# Mutations in a minibinder against a YCII-related domain

The target was a YCII-related domain-containing protein from Actinomycetes.

Target sequence: MYIVLIDYTAPVEEVDYHLADHAKWLDRHFRSGEFLTAGRRTPHSGCVIITRPMPRVKLEAILASDPFRLHRLARHEIVEFGATRTAPELRLVNEALAV

Starting binder sequence: SLIDEALEIIYDHLQRIRRSGGGDGSLDDFMDVVRELFDEIPESEKDDFVDLAKGLANLAKEKDPENADLYQEMYDALEEMGRDFAASQ

Structure prediction before any mutation:
Amino acid sequence: MYIVLIDYTAPVEEVDYHLADHAKWLDRHFRSGEFLTAGRRTPHSGCVIITRPMPRVKLEAILASDPFRLHRLARHEIVEFGATRTAPELRLVNEALAV
Amino acid sequence: SLIDEALEIIYDHLQRIRRSGGGDGSLDDFMDVVRELFDEIPESEKDDFVDLAKGLANLAKEKDPENADLYQEMYDALEEMGRDFAASQ
Repeated sequence: MYIVLIDYTAPVEEVDYHLADHAKWLDRHFRSGEFLTAGRRTPHSGCVIITRPMPRVKLEAILASDPFRLHRLARHEIVEFGATRTAPELRLVNEALAV
Repeated sequence: SLIDEALEIIYDHLQRIRRSGGGDGSLDDFMDVVRELFDEIPESEKDDFVDLAKGLANLAKEKDPENADLYQEMYDALEEMGRDFAASQ
């Protein structure tokens, strides 16, 4: 599974102009189940997305289609990890339980 | 999934262009591969496939700015393919 760190690299006015399209992009990948949770980074200007396991190429394609990425308004950093210890609510992403 | 496998094929194609450079016919060769994959994708997933393929073209443009015009042509061709499909529904 992945942690995606998003840092805004443009003025807030430019980011705000594309916010509706970015929200549609988020909603799409929440609806499909690839995104598990997202929220604002503190104290940074940006956000965090936590995703379920998927092929790295698919995640790269998803992130490169983000309107903030298409318009050069943000950068993404990707942290990949295997979830082998999970709270009961997250057991569906636990790799130690997958055979 | 069929989409996951198709994206790997597209990604590998773009990586070959990055390693060896693009030339005449690179757009046509790319679109031939993509159209073959597109035909096999379930109708309900074709819009997702097109958007993710456009994402890979944009990623290639970021990683290989020397061929940026070629990757932009690929992106625009993918967008047109998606619009033609939507119009046919």

All structures and binding effects were computed predictions, not measurements.

## L52F

Introducing L52F into the starting binder sharply lowered its predicted affinity. L52, in the binder's third helix, had rested against target A61 and I62. Phenylalanine kept I62 but exchanged A61 for target H29 and K58, while binder Y75 lost contact with target L70. The rigid ring probably fitted this site less well than the smaller leucine. The starting design remained the baseline.

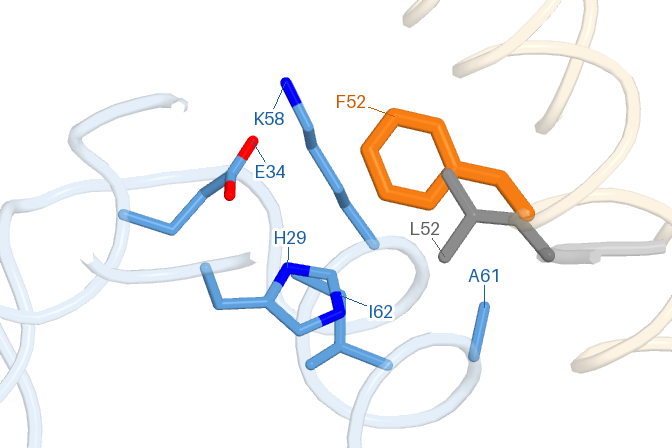
L52F near target H29, K58, A61 and I62, with the old side chain gray, the new one orange and target residues blue. The close-ups each come from a single predicted structure, whose polar contacts are dashed; only those that persist from model to model count as bonds in the text.

## M74I

M74I seemed to help predicted binding. Neither side chain at this fourth-helix position made steady contact with the target. Elsewhere, binder L52 gained target K58, binder N58 traded a backbone hydrogen bond to target A64 for packing against it, and binder Y75 lost target L70. Isoleucine may have adjusted how the helices sat together, but the contacts did not clearly explain the gain. M74I entered the baseline.

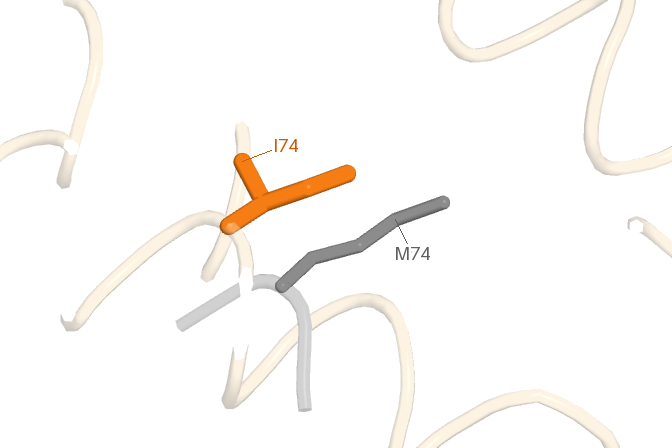
M74I, with no target residue close enough to be drawn.

## L56Y

L56Y rendered the modelled binder much less sticky toward the target. In helix 3, leucine had touched target A61, and tyrosine reached V57 as well. Binder N58 regained its backbone hydrogen bond and binder L59 met target E60, but first-helix residues D4, L7 and E8 lost their packing against target P55, K58 and V57, respectively. The larger ring may have displaced that helix. L56 was kept.

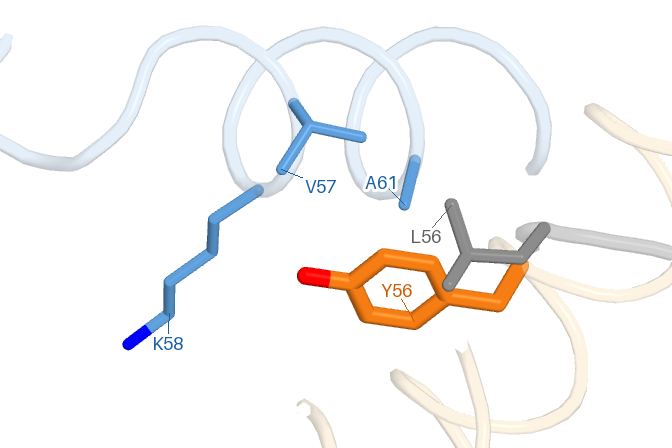
L56Y beside target V57, K58 and A61.

## D51Y

The D51Y design was predicted to bind more strongly than the baseline. The aspartate in helix 3 had formed a salt bridge with target R28. Tyrosine still lay against R28, added contacts with target H29 and S65, and hydrogen-bonded to H29. Meanwhile, binder D47 formed its own salt bridge with R28. The ring apparently covered more surface while a neighbor took over the charge pairing. D51Y was carried forward with M74I.

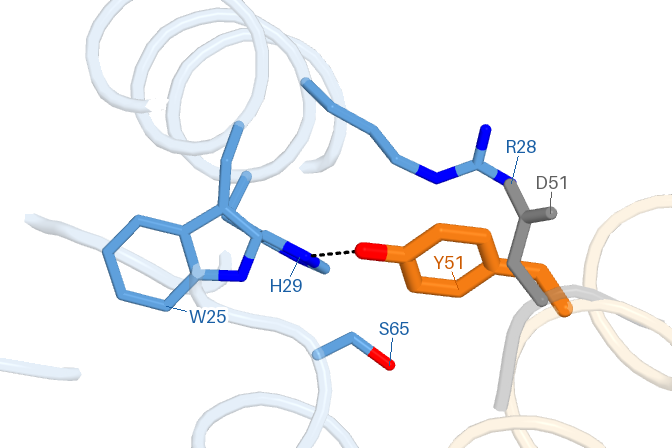
D51Y among target W25, R28, H29 and S65.

## L59I

For L59I, computed binding was far down. L59, in helix 3, had only grazed target E60, A64 and R69. Isoleucine sat more closely against E60 and A64, but neighboring binder N58 lost its contacts with target A64 and L70. Isoleucine branches near the backbone, and bulk there may have disturbed the seating of the helix. The mutation was dropped.

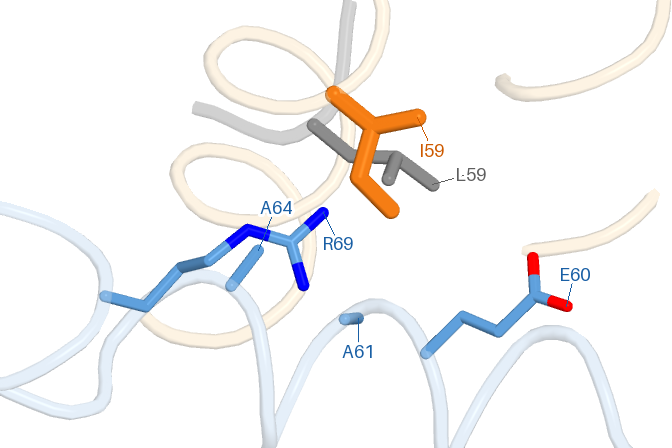
L59I with target E60, A61, A64 and R69.

## Y51H

Modelling suggested that, upon Y51H, the binder retained its affinity. Histidine preserved the contact with target R28 and the hydrogen bond to target H29, though it lost the packing against H29 and S65. A smaller ring able to hydrogen-bond therefore seemed sufficient. With no clear gain, Y51 stayed in the baseline.

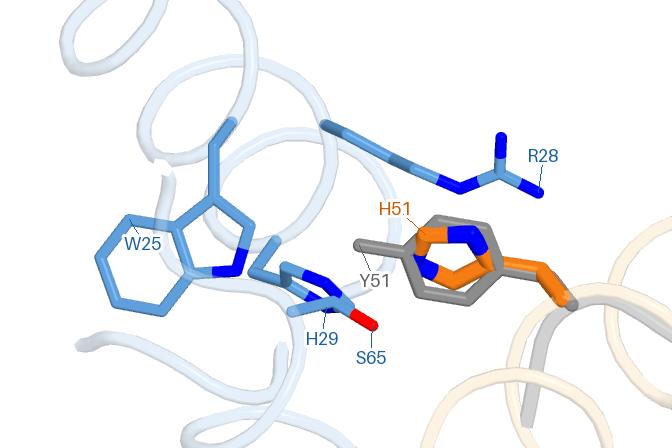
Y51H alongside target W25, R28, H29 and S65.

## E80Q

Introducing E80Q left predicted affinity about the same. Neither glutamate nor glutamine at this fourth-helix position engaged the target steadily, so the charge presumably contributed little to the interface. The baseline kept E80.

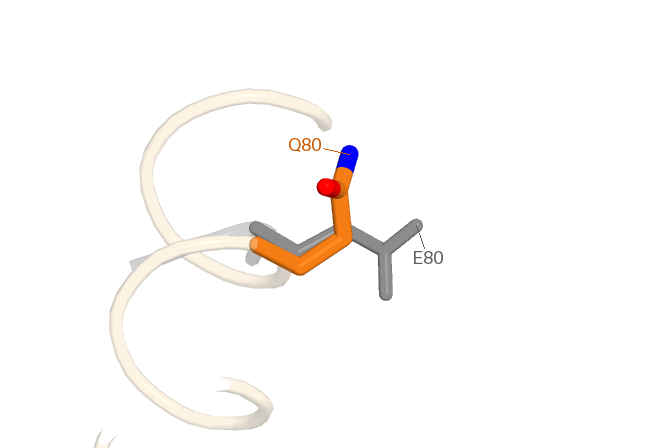
E80Q, with no target residue near enough to show.

## E8Q

E8Q seemed not to matter for computed binding. The glutamate in helix 1 had leaned on target V57, whereas glutamine only brushed it. Valine offers no partner for a charge, and the looser contact appeared to cost little. The mutation was not adopted.

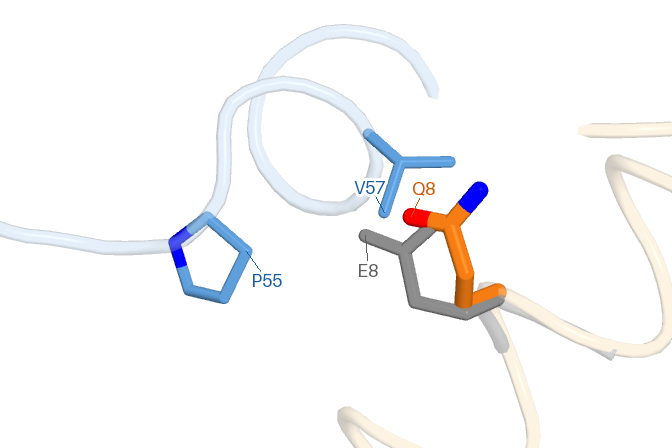
E8Q next to target P55 and V57.

## N58H

N58H left the modelled binder about as sticky as the baseline. The asparagine in helix 3 had contacted target A64 and L70. Histidine held only L70, while binder L59 settled against target E60. Either the A64 contact was dispensable or the new one compensated for it. N58 was retained.

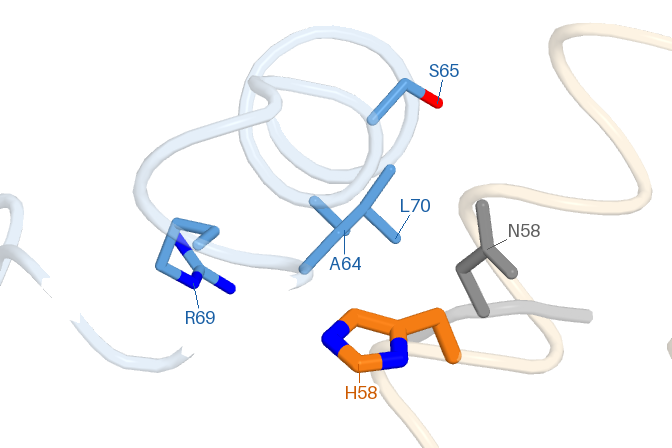
N58H near target A64, S65, R69 and L70.

## G55L

The G55L design was predicted to bind far more weakly than the baseline. G55, in helix 3, had lain just within reach of target A61, A64 and S65. Leucine pressed against A61, I62 and S65, binder L59 gained target E60 and A61, and binder E8 shifted from target V57 to P55. However, binder Y51 lost its hydrogen bond to target H29, and binder D47 its salt bridge to target R28. Glycine, lacking a side chain, probably allowed a close approach that leucine obstructed. G55 stayed.

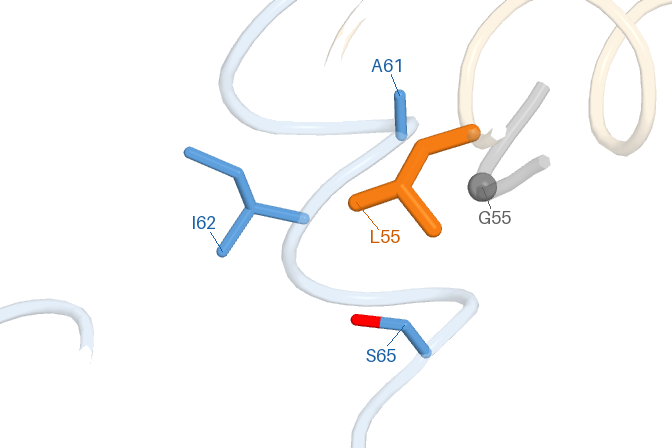
G55L facing target A61, I62 and S65.

## E66A

With E66A, predicted binding was flat. This binder loop position had no lasting target contact before or after, which probably explained why a shorter, uncharged side chain was tolerated. The baseline was unchanged.

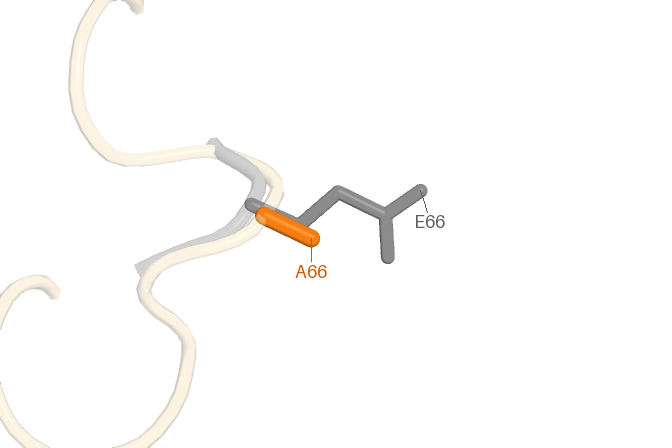
E66A, with no target residue within drawing distance.

## R18V

Modelling suggested that the binder kept its affinity after R18V. Neither residue at this first-helix position held a steady contact with the target. Binder D4 lost its salt bridge with target K58, which implied that this pairing was not essential. R18V was not carried forward.

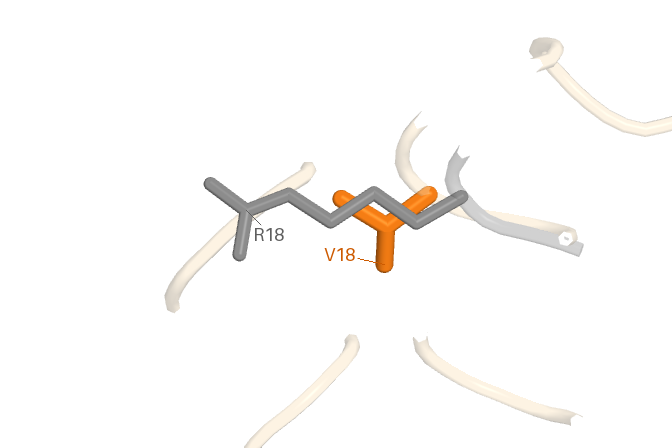
R18V, with no target residue close enough to appear.

## L59F

Introducing L59F roughly preserved the expected affinity. In place of leucine's glancing contacts, phenylalanine rested against target E60. Binder N58 lost target A64 but, unlike in the isoleucine design, kept target L70. Size alone thus seemed not to be the constraint at position 59. Leucine remained in the baseline.

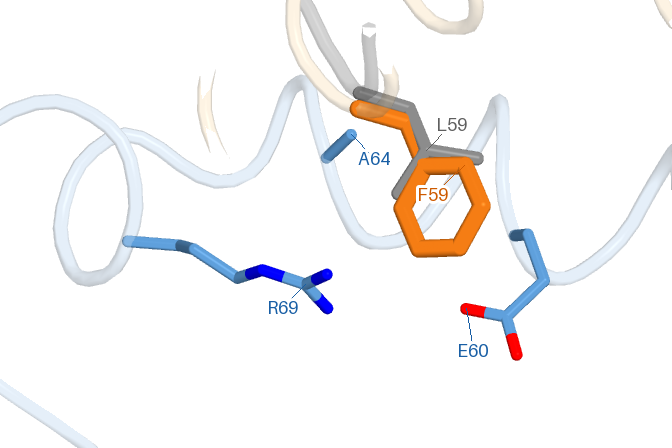
L59F beside target E60, A64 and R69.

## L59R

L59R seemed to hurt predicted binding. Arginine lay against target E60, which leucine had only skimmed, and formed a salt bridge with it, yet binder N58 lost both target A64 and L70. The two unfavorable mutations at position 59 shared the loss of L70, whereas the neutral phenylalanine spared it. That contact may have mattered more than the added charge pair, although it did not explain why isoleucine cost more. L59 was again kept.

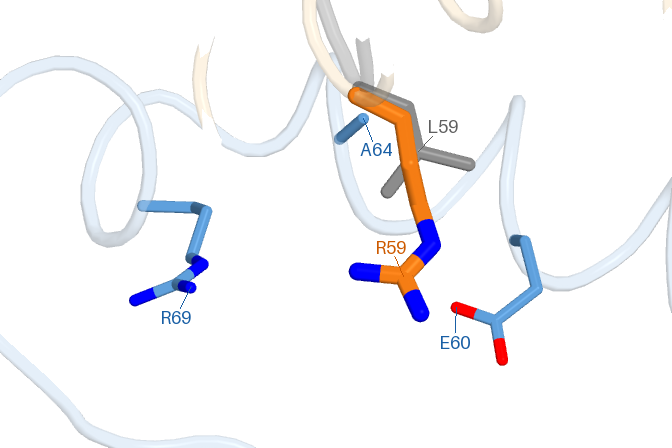
L59R with target E60, A64 and R69.

## E62Q

E62Q made the modelled binder stickier toward the target. The glutamate in helix 3 had formed a salt bridge with target R69. Glutamine hydrogen-bonded to both R69 and the backbone of target A64, and nestled against both residues. An amide can donate a hydrogen bond to a backbone carbonyl, which a charged carboxylate cannot, and this probably helped outweigh the lost salt bridge. E62Q joined the baseline.

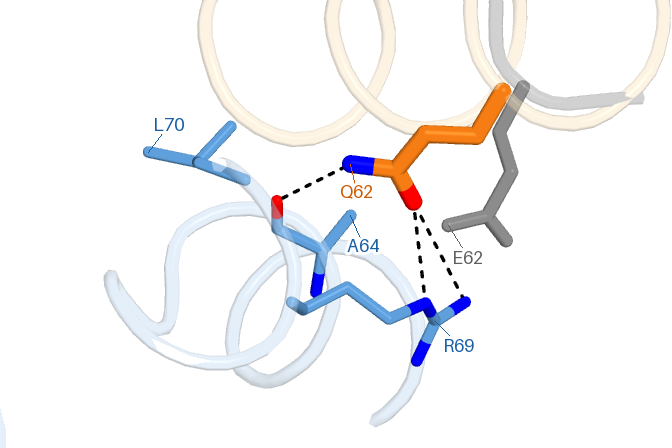
E62Q among target A64, R69 and L70.

## D48E

The D48E design was predicted to bind about as strongly as the baseline. The aspartate in helix 3 had paired with target R28. The longer glutamate lost that salt bridge and lay near the like charge of target E34. Both changes looked unfavorable, so the contacts did not explain the tolerance. D48 was retained.

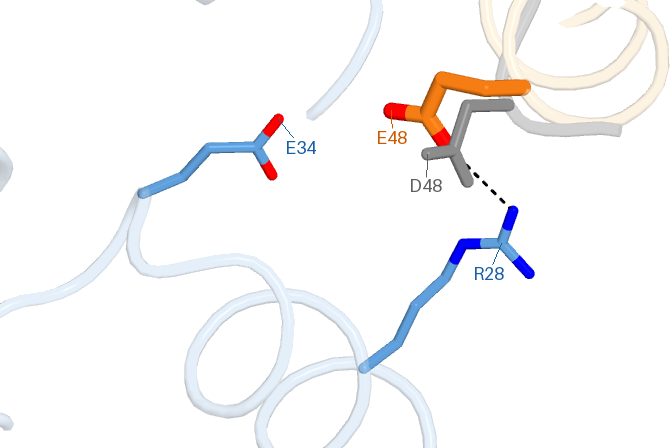
D48E near target R28 and E34.

## M74I, D51Y and E62Q together

The best design carried these three mutations. Its interface was modelled with confidence, and it was predicted to bind far better than the starting binder.

Final sequence: SLIDEALEIIYDHLQRIRRSGGGDGSLDDFMDVVRELFDEIPESEKDDFVYLAKGLANLAKQKDPENADLYQEIYDALEEMGRDFAASQ

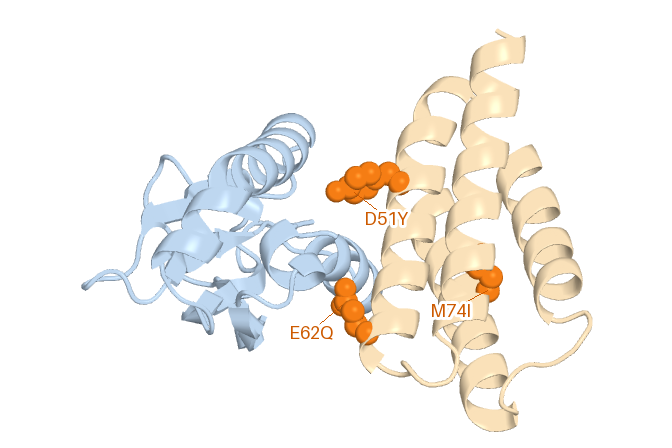
The final complex, with the target pale blue, the binder pale orange and the side chains changed by M74I, D51Y and E62Q as orange spheres.

## What the predictions favored

Binder helix 3 carried most of the interface. At its center, the predictions favored leucines at 52 and 56 against target V57, K58, A61 and I62, with glycine at 55 leaving room. On one side, they favored a hydrogen-bonding ring, tyrosine or histidine, at 51 beside target R28 and H29. On the other, they favored glutamine at 62 for target A64 and R69, with leucine or phenylalanine at 59 and asparagine or histidine at 58 touching target L70. Binder D4, L7, E8 and Y11 in helix 1 covered target P55, V57 and K58, and binder I74 appeared to help indirectly.

The changes to avoid were aromatic bulk at binder positions 52 and 56, leucine at 55, and isoleucine or arginine at 59. Each made new local contacts, but each also cost existing contacts elsewhere and lowered predicted affinity.